Side-chain requirements for an antibody against a Cellulomonas sulfur carrier

A largely helical site that mixes small residues with charged ones poses an awkward chemical problem: a binder must cover the exposed nonpolar surface without leaving the neighbouring polar groups unpartnered. Such a site, running on into a glycine-containing loop, was the one addressed here on the molybdopterin synthase sulfur carrier subunit from Cellulomonas. The binder was an antibody Fv, numbered sequentially along each chain. All structures were modelled, and the outcomes reflect computed assessments of the interface, not measured affinities.

Target sequence: MALVRYTAAAAEAAGIAAEQVPASTVGELRAQVLTRHGGELAQLIGRCSFVVDGVASDDGAALGPSDVVDVVPDL

Starting design: VH: QVQLVESGAEVKKPGSSVKVSCKASGGSLSDYVFSWVRQAPGQGPEWMGGILPLIDIAKYAPKFQGRVTITADDFAGTVYMELSSLRSEDTAMYYCAKLSLNPKGIVPDVWGKGTTVTVSS VL: QSVLTQPPSVSAAPGQKVTISCSGSSSNIEDGFVSWYQQLPGTAPKLLIYDNKKRPSGIPDRFSGSKSGTSATLGITGLQTGDEADYYCGTNDFSLALAIVFGGGTKLTVL

Backbone model:
């Protein structure tokens, strides 16, 4: 489980500020977020940075159970 | 509107592999999630796995882990499912289905007509 | 064996109504977007309900869906002989990315 925090337009689109999500990579997390929220967030997700413990990370990056991921729109 | 057409029916021997194609027309593969779902005679649908071509990620149901591979070819507009080490209980109708990434309702909404895979000795 | 639980059969007379239940869990029905499908013999499943209660274009309003907690319900009113089919619920399962789960189906007989 990773803790996902949504900021700015991503939080508005998700309708929630934070949630726990099972994922072992950033790519899996992006897919989970996309399918959990759909809608407005699905339209933003390609333009969001996934920031793992303060470091912007690509889809191949591994996630541990204590990692925190911020979803930040790059609008 | 997107239409999905699976490849033709297959008859296979136990221990072999099958690769089924699903041609999508009327849209870009990157706009959707694709699922492969099978249905054995007299049973309900069973999700085998899916692919999100936009970020090139595929996931599989635990039951099929190690035997199934799902891929997408954006140029050909085609999604593939390959199932290896076939057994008689793999005899079923195999469907591809799409889920839209557009707002609300990320569920299977368009299904192909299905293709039969028969495994017999 | 199916992840979602449905009654195996229901029946009613033409003009009557039925409900079909679908039971799941927090990771699927409760958190997910529930869909319902009609499957006539020899055909692929056809979407009747999505996003828990919405109808696609062309589906009459005598088909309805609802969700409460970990359970979902399909309602069919004004039953017609052409409604005789298998009905399946389906939804996301957020324990695994991209995962979908289905019910085992309910055979509707119109007597």
């Amino acid at each position: 489980m990773a803790l996902v925090r949504y900021t700015a337009a991503a939080a508005e689109a998700a309708g929630i500020a934070a949630e726990q999500v099972p994922a072992s990579t950033v790519g899996e997390l992006r897919a989970q977020v996309l399918t959990r929220h759909g809608g407005e967030l699905a339209q933003l997700i390609g333009r969001c940075s996934f920031v793992v413990d303060g470091v912007a990370s690509d889809d191949g990056a591994a996630l541990g159970p204590s990692d925190v991921v911020d979803v930040v729109p790059d609008l | 509107q997107v239409q999905l057409v699976e490849s033709g029916a297959e008859v296979k021997k136990p221990g072999s592999s099958v690769k089924v194609s699903c041609k999508a027309s009327g849209g870009s593969l990157s706009d959707y999630v694709f699922s492969w779902v099978r249905q054995a005679p007299g049973q309900g649908p069973e999700w085998m796995g899916g692919i999100l071509p936009l970020i090139d990620i595929a996931k599989y149901a635990p039951k099929f882990q190690g035997r199934v591979t799902i891929t997408a070819d954006d140029f050909a507009g085609t999604v593939y499912m390959e199932l290896s080490s076939l057994r008689s209980e793999d005899t079923a109708m195999y469907y591809c289905a799409k889920l839209s990434l557009n707002p609300k309702g990320i569920v299977p909404d368009v299904w192909g007509k299905g293709t039969t895979v028969t495994v017999s000795s | 064996q199916s992840v979602l639980t449905q009654p195996p059969s229901v029946s009613a007379a033409p003009g009557q109504k039925v409900t079909i239940s679908c039971s799941g869990s927090s990771s699927n029905i409760e958190d997910g977007f529930v869909s319902w499908y009609q499957q006539l013999p020899g055909t692929a499943p056809k979407l009747l309900i999505y996003d828990n209660k919405k109808r696609p274009s062309g589906i009459p309003d005598r088909f309805s869906g609802s969700k409460s907690g970990t359970s979902a319900t399909l309602g069919i009113t004004g039953l017609q002989t052409g409604d005789e089919a298998d009905y399946y619920c389906g939804t996301n399962d957020f324990s695994l990315a991209l995962a979908i789960v289905f019910g085992g189906g309910t055979k509707l007989t119109v007597l």

In the starting model, heavy-chain L52, I55, I57 and K59 of CDR-H2 lay along the target helix from G27 to L34, while heavy-chain L101 and I106 of CDR-H3 reached target L34, T35 and G38. The light chain met target A31, Q32, T35 and R36. Each trial was compared with the parent, meaning the best design up to that point.

The first trial made heavy-chain P103R in CDR-H3, where proline had only grazed target G39. The prediction was no appreciable difference, and the parent was retained. Arginine brushed target G38 and G39, which offered no charged partner and so probably little to gain.

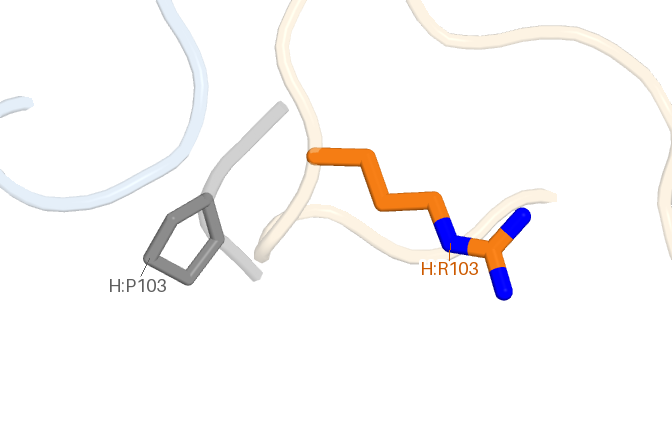
Heavy-chain P103R with the old binder overlaid on the new pose, old side chain gray and new orange; target residues, blue in other close-ups, are too distant to appear. Only one of the repeated predictions is pictured each time, with dashes for its possible hydrogen bonds; some don't hold up in repeat predictions, and the text doesn't count them.

The second trial paired light-chain F94Y and S95F in CDR-L3. F94 had rested against target T35 and R36 and hydrogen-bonded through its backbone to Q32, while S95 skimmed target P22 and Q32. The predicted effect was strongly unfavorable for binding, and the pair was discarded. No reliable pose emerged. Both mutations added bulk, so crowding was plausible, but neither could be blamed individually.

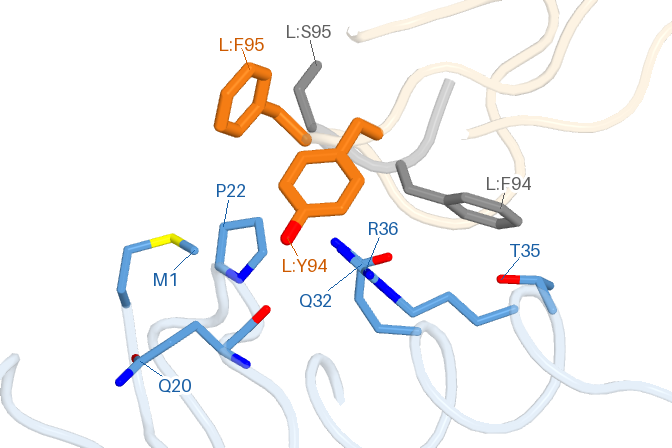
Light-chain F94Y and S95F overlaid on the parent's pose, near target P22, Q32, T35 and R36.

The third trial combined heavy-chain P103Y and K104P, replacing residues that had both been in faint contact with target G39. Owing to these mutations, the predicted interaction was reinforced, and the variant became the parent. Y103 lightly touched target G38 and G39, and P104 skirted target T35 through G38. Heavy-chain G105 gained a backbone-to-backbone hydrogen bond with target T35, although light-chain F94 lost its packing there. Moving the proline may have reshaped the loop favorably, but the two contributions were not separated.

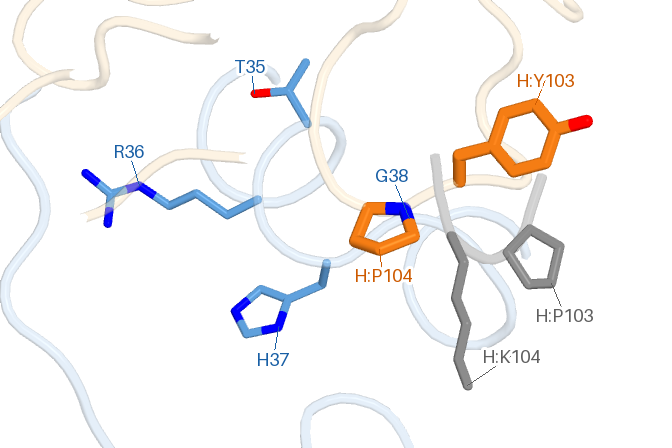
Heavy-chain P103Y and K104P, with the old binder overlaid on the new pose, beside target T35, R36, H37 and G38.

The fourth trial introduced heavy-chain G105D and light-chain L96H. The glycine had supplied the backbone bond to target T35, and the leucine had glanced off target E28 and Q32. Carrying both, the binder was expected to attach far less firmly, and the parent stood. The complex could not be modelled with confidence. Aspartate may have been hard to fit where glycine approached the helix, though histidine could also have contributed.

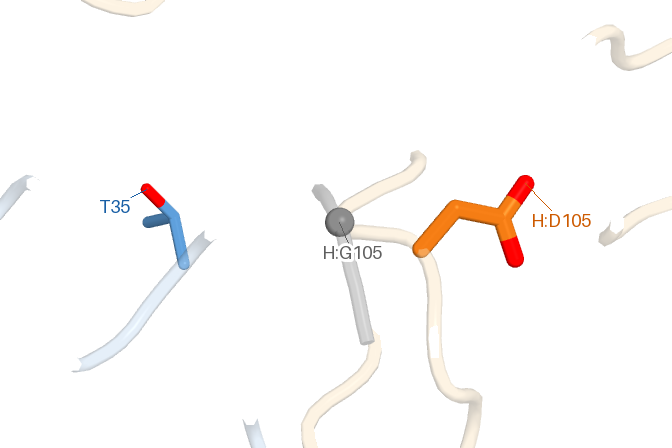
Heavy-chain G105D overlaid on the parent's pose, next to target T35.

The fifth trial made heavy-chain I57G and light-chain L96G. The isoleucine had lain against target G27 and E28, whereas the leucine only bordered target E28 and Q32. This variant was predicted to be a severely compromised binder and was dropped. Its placement was uncertain. Introducing two glycines removed nonpolar surface and presumably loosened both loops.

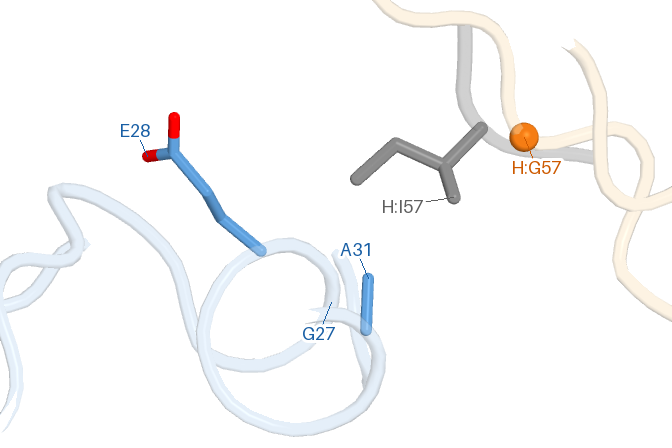
Heavy-chain I57G overlaid on the parent's pose, facing target G27, E28 and A31.

The sixth trial made heavy-chain I57F alone, again replacing the isoleucine over target G27 and E28. With this mutation, the binder was predicted to grip the target better, and it became the parent. Phenylalanine kept both contacts and extended to target A31. Heavy-chain K59 no longer packed against target E28 but retained their salt bridge. Glycine and alanine leave a shallow patch on a helix, which a broad ring probably covered more fully than isoleucine could.

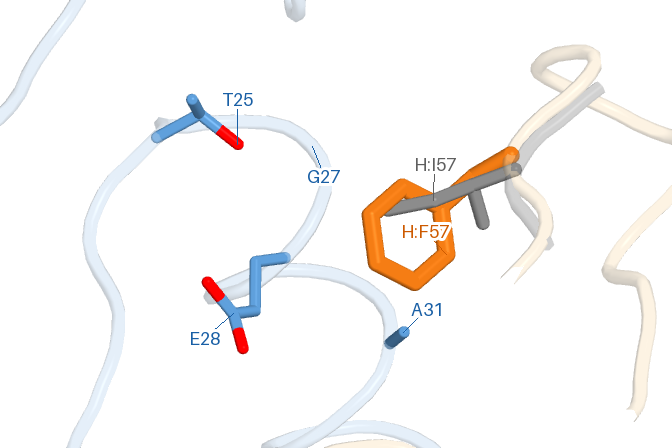
Heavy-chain I57F with target T25, G27, E28 and A31.

The seventh trial joined heavy-chain F57S and G105Y, altering the ring over target G27, E28 and A31 and the glycine bonded to target T35. The computed verdict was much worse, so neither was kept. No dependable pose was obtained. Serine presumably uncovered the shallow patch while tyrosine crowded the helix, and either might have sufficed.

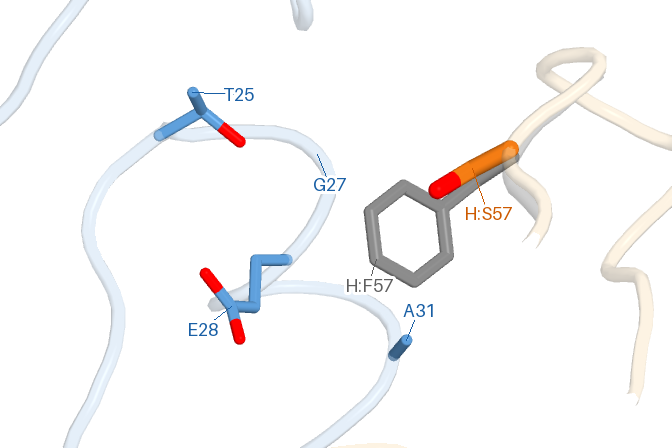
Heavy-chain F57S overlaid on the parent's pose, with target T25, G27, E28 and A31.

The eighth trial tested heavy-chain L101Q with light-chain A97G. In the parent, L101 contacted target L34 and shared a backbone hydrogen bond with G39, while A97 sat against target E28 and Q32. The modelled effect on binding was very unfavorable, and the parent remained. Without a trustworthy pose, the loss of nonpolar contact at both positions was only a possible explanation.

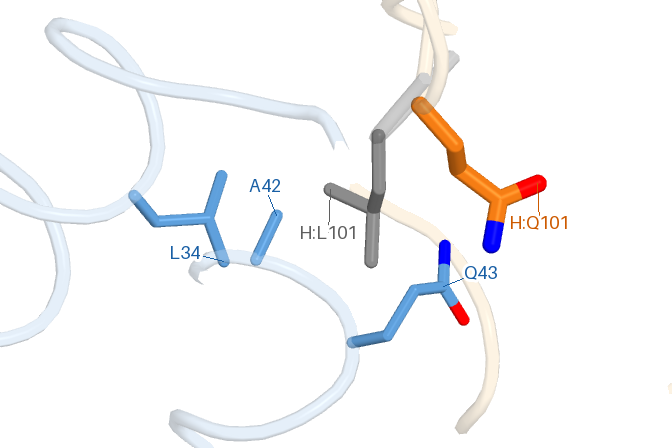
Heavy-chain L101Q overlaid on the parent's pose, near target L34, A42 and Q43.

The ninth trial changed the same leucine beside target L34 through heavy-chain L101N alone. As a result, the predicted interaction was undermined, and the mutation was set aside. Asparagine preserved the backbone bond to target G39 but lost the L34 contact, and heavy-chain P104 ceased to lean on target H37. The shorter, polar side chain apparently gave up nonpolar contact that nothing in this loop replaced.

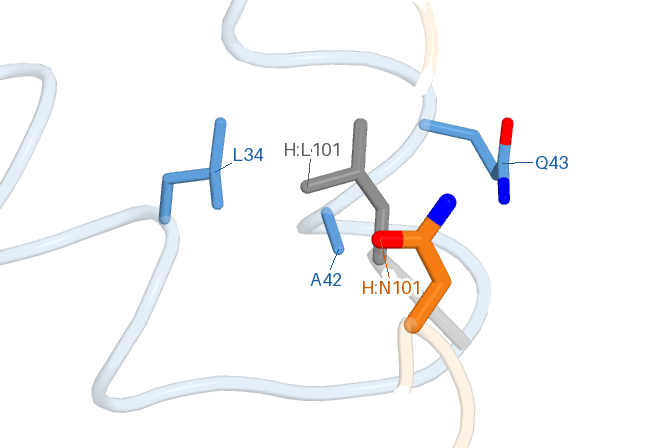
Heavy-chain L101N with target L34, A42 and Q43.

The tenth trial brought in light-chain F94D and A97K. F94 had covered target T35 and R36, with its backbone bonded to Q32, and A97 had adjoined target E28 and Q32. Carrying these charges, the binder was predicted to attach much less firmly, and they were rejected. The model settled on no credible arrangement. Although opposite charges lay nearby on the target, losing the ring and lengthening the alanine probably outweighed any attraction.

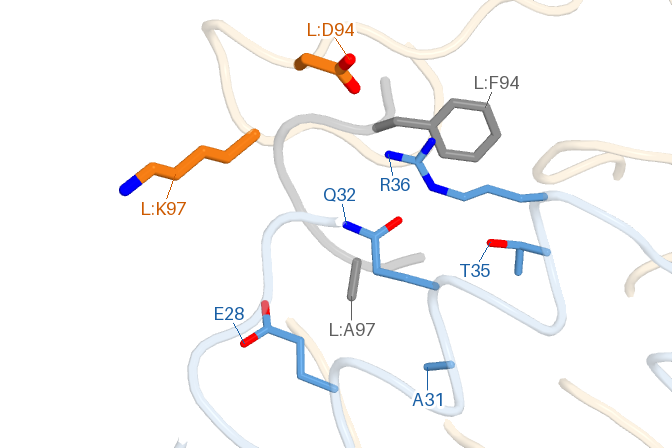
Light-chain F94D and A97K overlaid on the parent's pose, with target E28, A31, Q32, T35 and R36.

The eleventh trial made light-chain L96M, at a leucine marginally in contact with target Q32. In the prediction, this variant behaved as an equivalent of the parent, which was retained. Methionine made the same slight contact, and light-chain F94 gained a backbone hydrogen bond to target R36 without evident benefit. This peripheral position seemed to tolerate a conservative exchange.

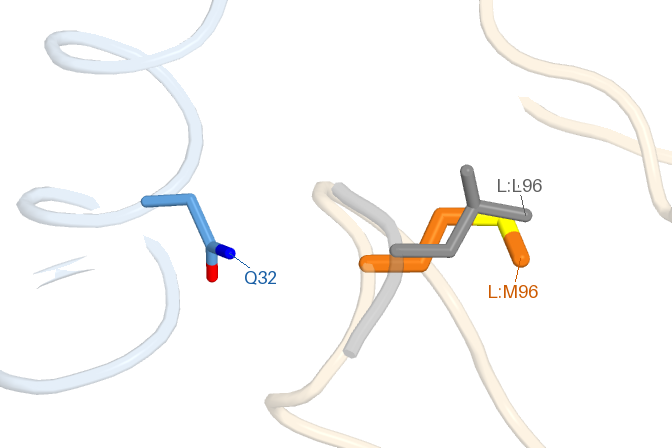
Light-chain L96M beside target Q32.

The twelfth trial made heavy-chain N102L, where asparagine had lightly touched target G39 and Q43. With leucine, the binder was predicted to grip worse, and the parent stayed. The contacts were essentially unchanged and did not explain the decline. Asparagine may have better suited the loop's shape or its exposure to water.

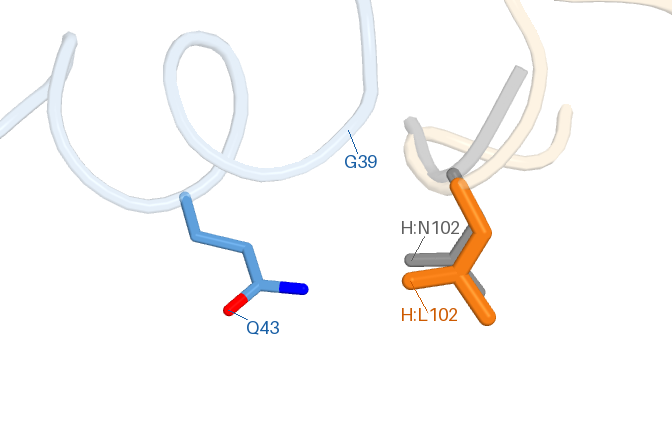
Heavy-chain N102L near target G39 and Q43.

The thirteenth trial combined heavy-chain P104R and G105L, replacing the proline against target H37 and the glycine bonded to target T35. The predicted result was far worse, and both were discarded. Arginine merely grazed target R36 and H37, leucine found no stable contact, and heavy-chain I55 lost its contact with target D59. The larger residues probably disturbed the fit of the loop against the helix end.

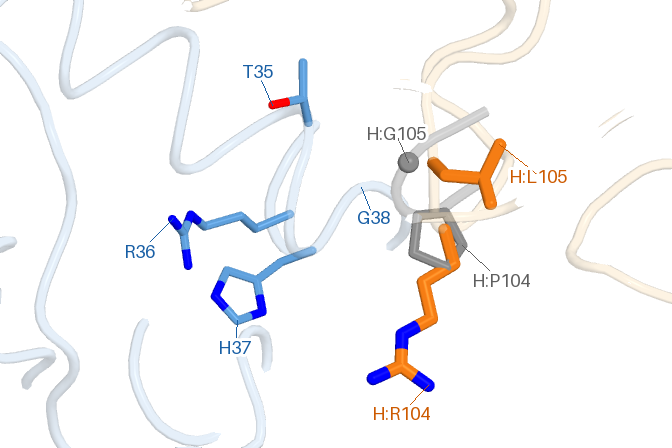
Heavy-chain P104R and G105L with target T35, R36, H37 and G38.

The fourteenth trial paired light-chain F33I and F94Q. F33, in CDR-L1, had just reached target R36, while F94 lay over target T35 and R36 with its backbone bond to Q32. The computed effect was unfavorable for binding, and the parent was kept. I33 had no lasting contact. Q94 retained the backbone bond and hydrogen-bonded to target R36 but lost the ring's packing, and heavy-chain P104 lost its hold on target H37. A polar bond seemed a poor substitute for aromatic cover, although both rings had been removed together.

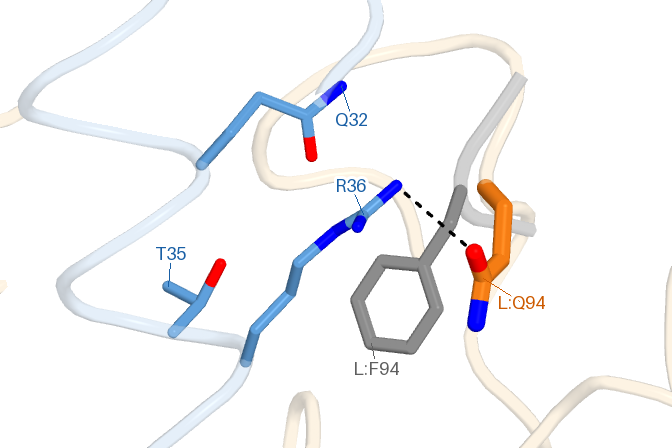
Light-chain F94Q with target Q32, T35 and R36.

The fifteenth trial made heavy-chain G105E alone, at the glycine bonded to target T35. Because of this mutation, the predicted interaction was greatly undermined, and it was not adopted. Glutamate made no persistent contact, and the packing of heavy-chain P104 on target H37 disappeared. New backbone bonds, from heavy-chain Y103 to target G39 and light-chain F94 to target R36, did not compensate. Since acidic, aliphatic and aromatic replacements had all accompanied large declines, the position probably needed glycine's small size or backbone freedom.

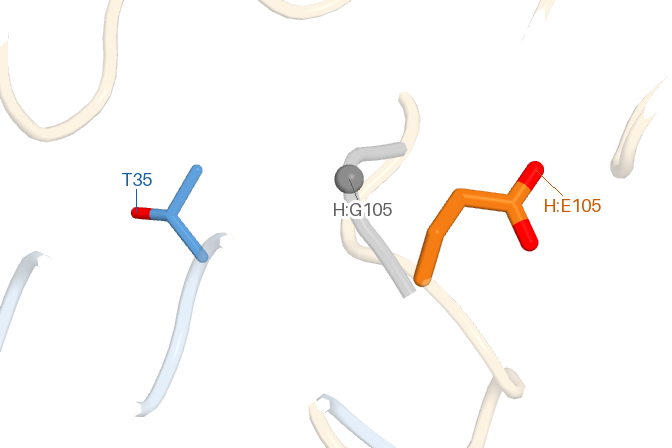
Heavy-chain G105E next to target T35.

The sixteenth trial combined heavy-chain L101N and P104K. The leucine had contacted target L34 and bonded to the G39 backbone, and the proline had rested on target H37. Carrying this pair, the binder was expected to attach more firmly, and it became the parent. The backbone of N101 now bonded to target Q43, while K104 skimmed target H37, G38 and G39. Heavy-chain Y103 gained a backbone bond with target G39, heavy-chain I106 gained packing against target L34 and G38, and heavy-chain G105 lost its bond to target T35. Because L101N alone had been unfavorable, removing the proline may have let the loop resettle so that I106 covered target L34. P104K was not tested alone.

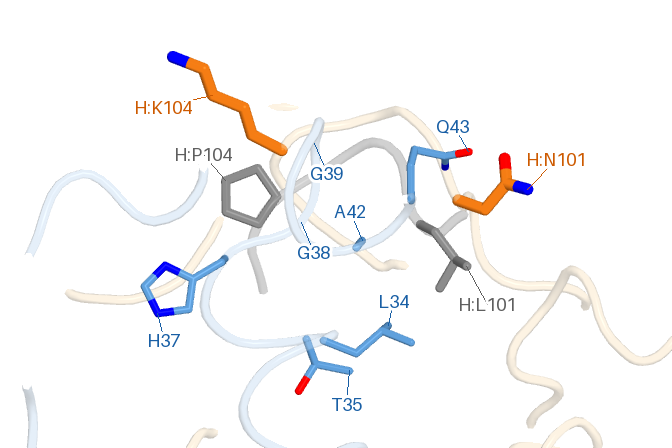
Heavy-chain L101N and P104K with target L34, T35, H37, G38, G39, A42 and Q43.

The seventeenth trial made heavy-chain F57S and K59Y, replacing the ring over target G27, E28 and A31 and the lysine salt-bridged to target E28. The variant was modelled as a badly compromised binder and was rejected. The pose shifted: S57 only brushed target D59, while Y59 bonded to the backbone of target G27 and contacted A31. Heavy-chain D31 formed a salt bridge with target R47, and heavy-chain L54 and I55 met target R47 and G46, respectively. However, heavy-chain L52 left target A31, and I55 left target G27 and D59. Losing ring and charge together probably unseated CDR-H2.

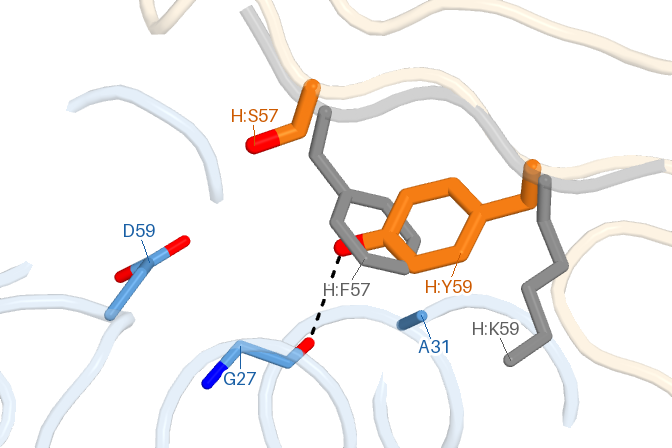
Heavy-chain F57S and K59Y, with the old binder overlaid on the new pose, near target G27, A31 and D59.

The best design overall came from the sixteenth trial, with a confidently modelled interface and far better predicted binding than the start. It carried heavy-chain I57F, L101N and P103Y, position 104 having returned to its original lysine.

Final design: VH: QVQLVESGAEVKKPGSSVKVSCKASGGSLSDYVFSWVRQAPGQGPEWMGGILPLIDFAKYAPKFQGRVTITADDFAGTVYMELSSLRSEDTAMYYCAKLSNNYKGIVPDVWGKGTTVTVSS VL: QSVLTQPPSVSAAPGQKVTISCSGSSSNIEDGFVSWYQQLPGTAPKLLIYDNKKRPSGIPDRFSGSKSGTSATLGITGLQTGDEADYYCGTNDFSLALAIVFGGGTKLTVL

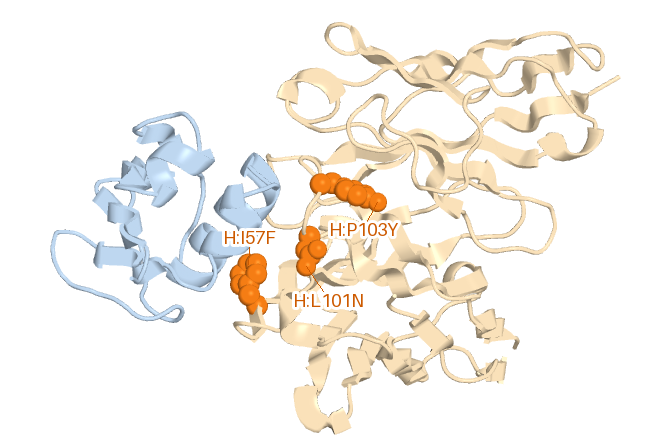
The final complex, target pale blue and binder pale orange, with side chains that differ from the start as orange spheres.

Taken together, the predictions favored nonpolar cover along the target helix, with polar bonds at its margins. The clearest preference was for phenylalanine at heavy-chain 57, over target G27, E28 and A31, beside a retained K59 paired with target E28. Heavy-chain L52, I55 and I106 and light-chain L98 supplied further nonpolar contact, though they were never varied. Phenylalanine at light-chain 94, over target T35 and R36, and alanine at light-chain 97, against target Q32, appeared worth keeping, on the evidence of paired mutations only.

In CDR-H3, the predictions favored glycine at heavy-chain 105, even without its bond to target T35, and asparagine over leucine at 102. They also favored N101 together with Y103 and K104, a combination that allowed backbone bonds to target Q43 and G39. They argued against any side chain tried at heavy-chain 105, small residues at heavy-chain 57, polar replacements for light-chain F94, and uncovering target L34 without another residue to take over the contact.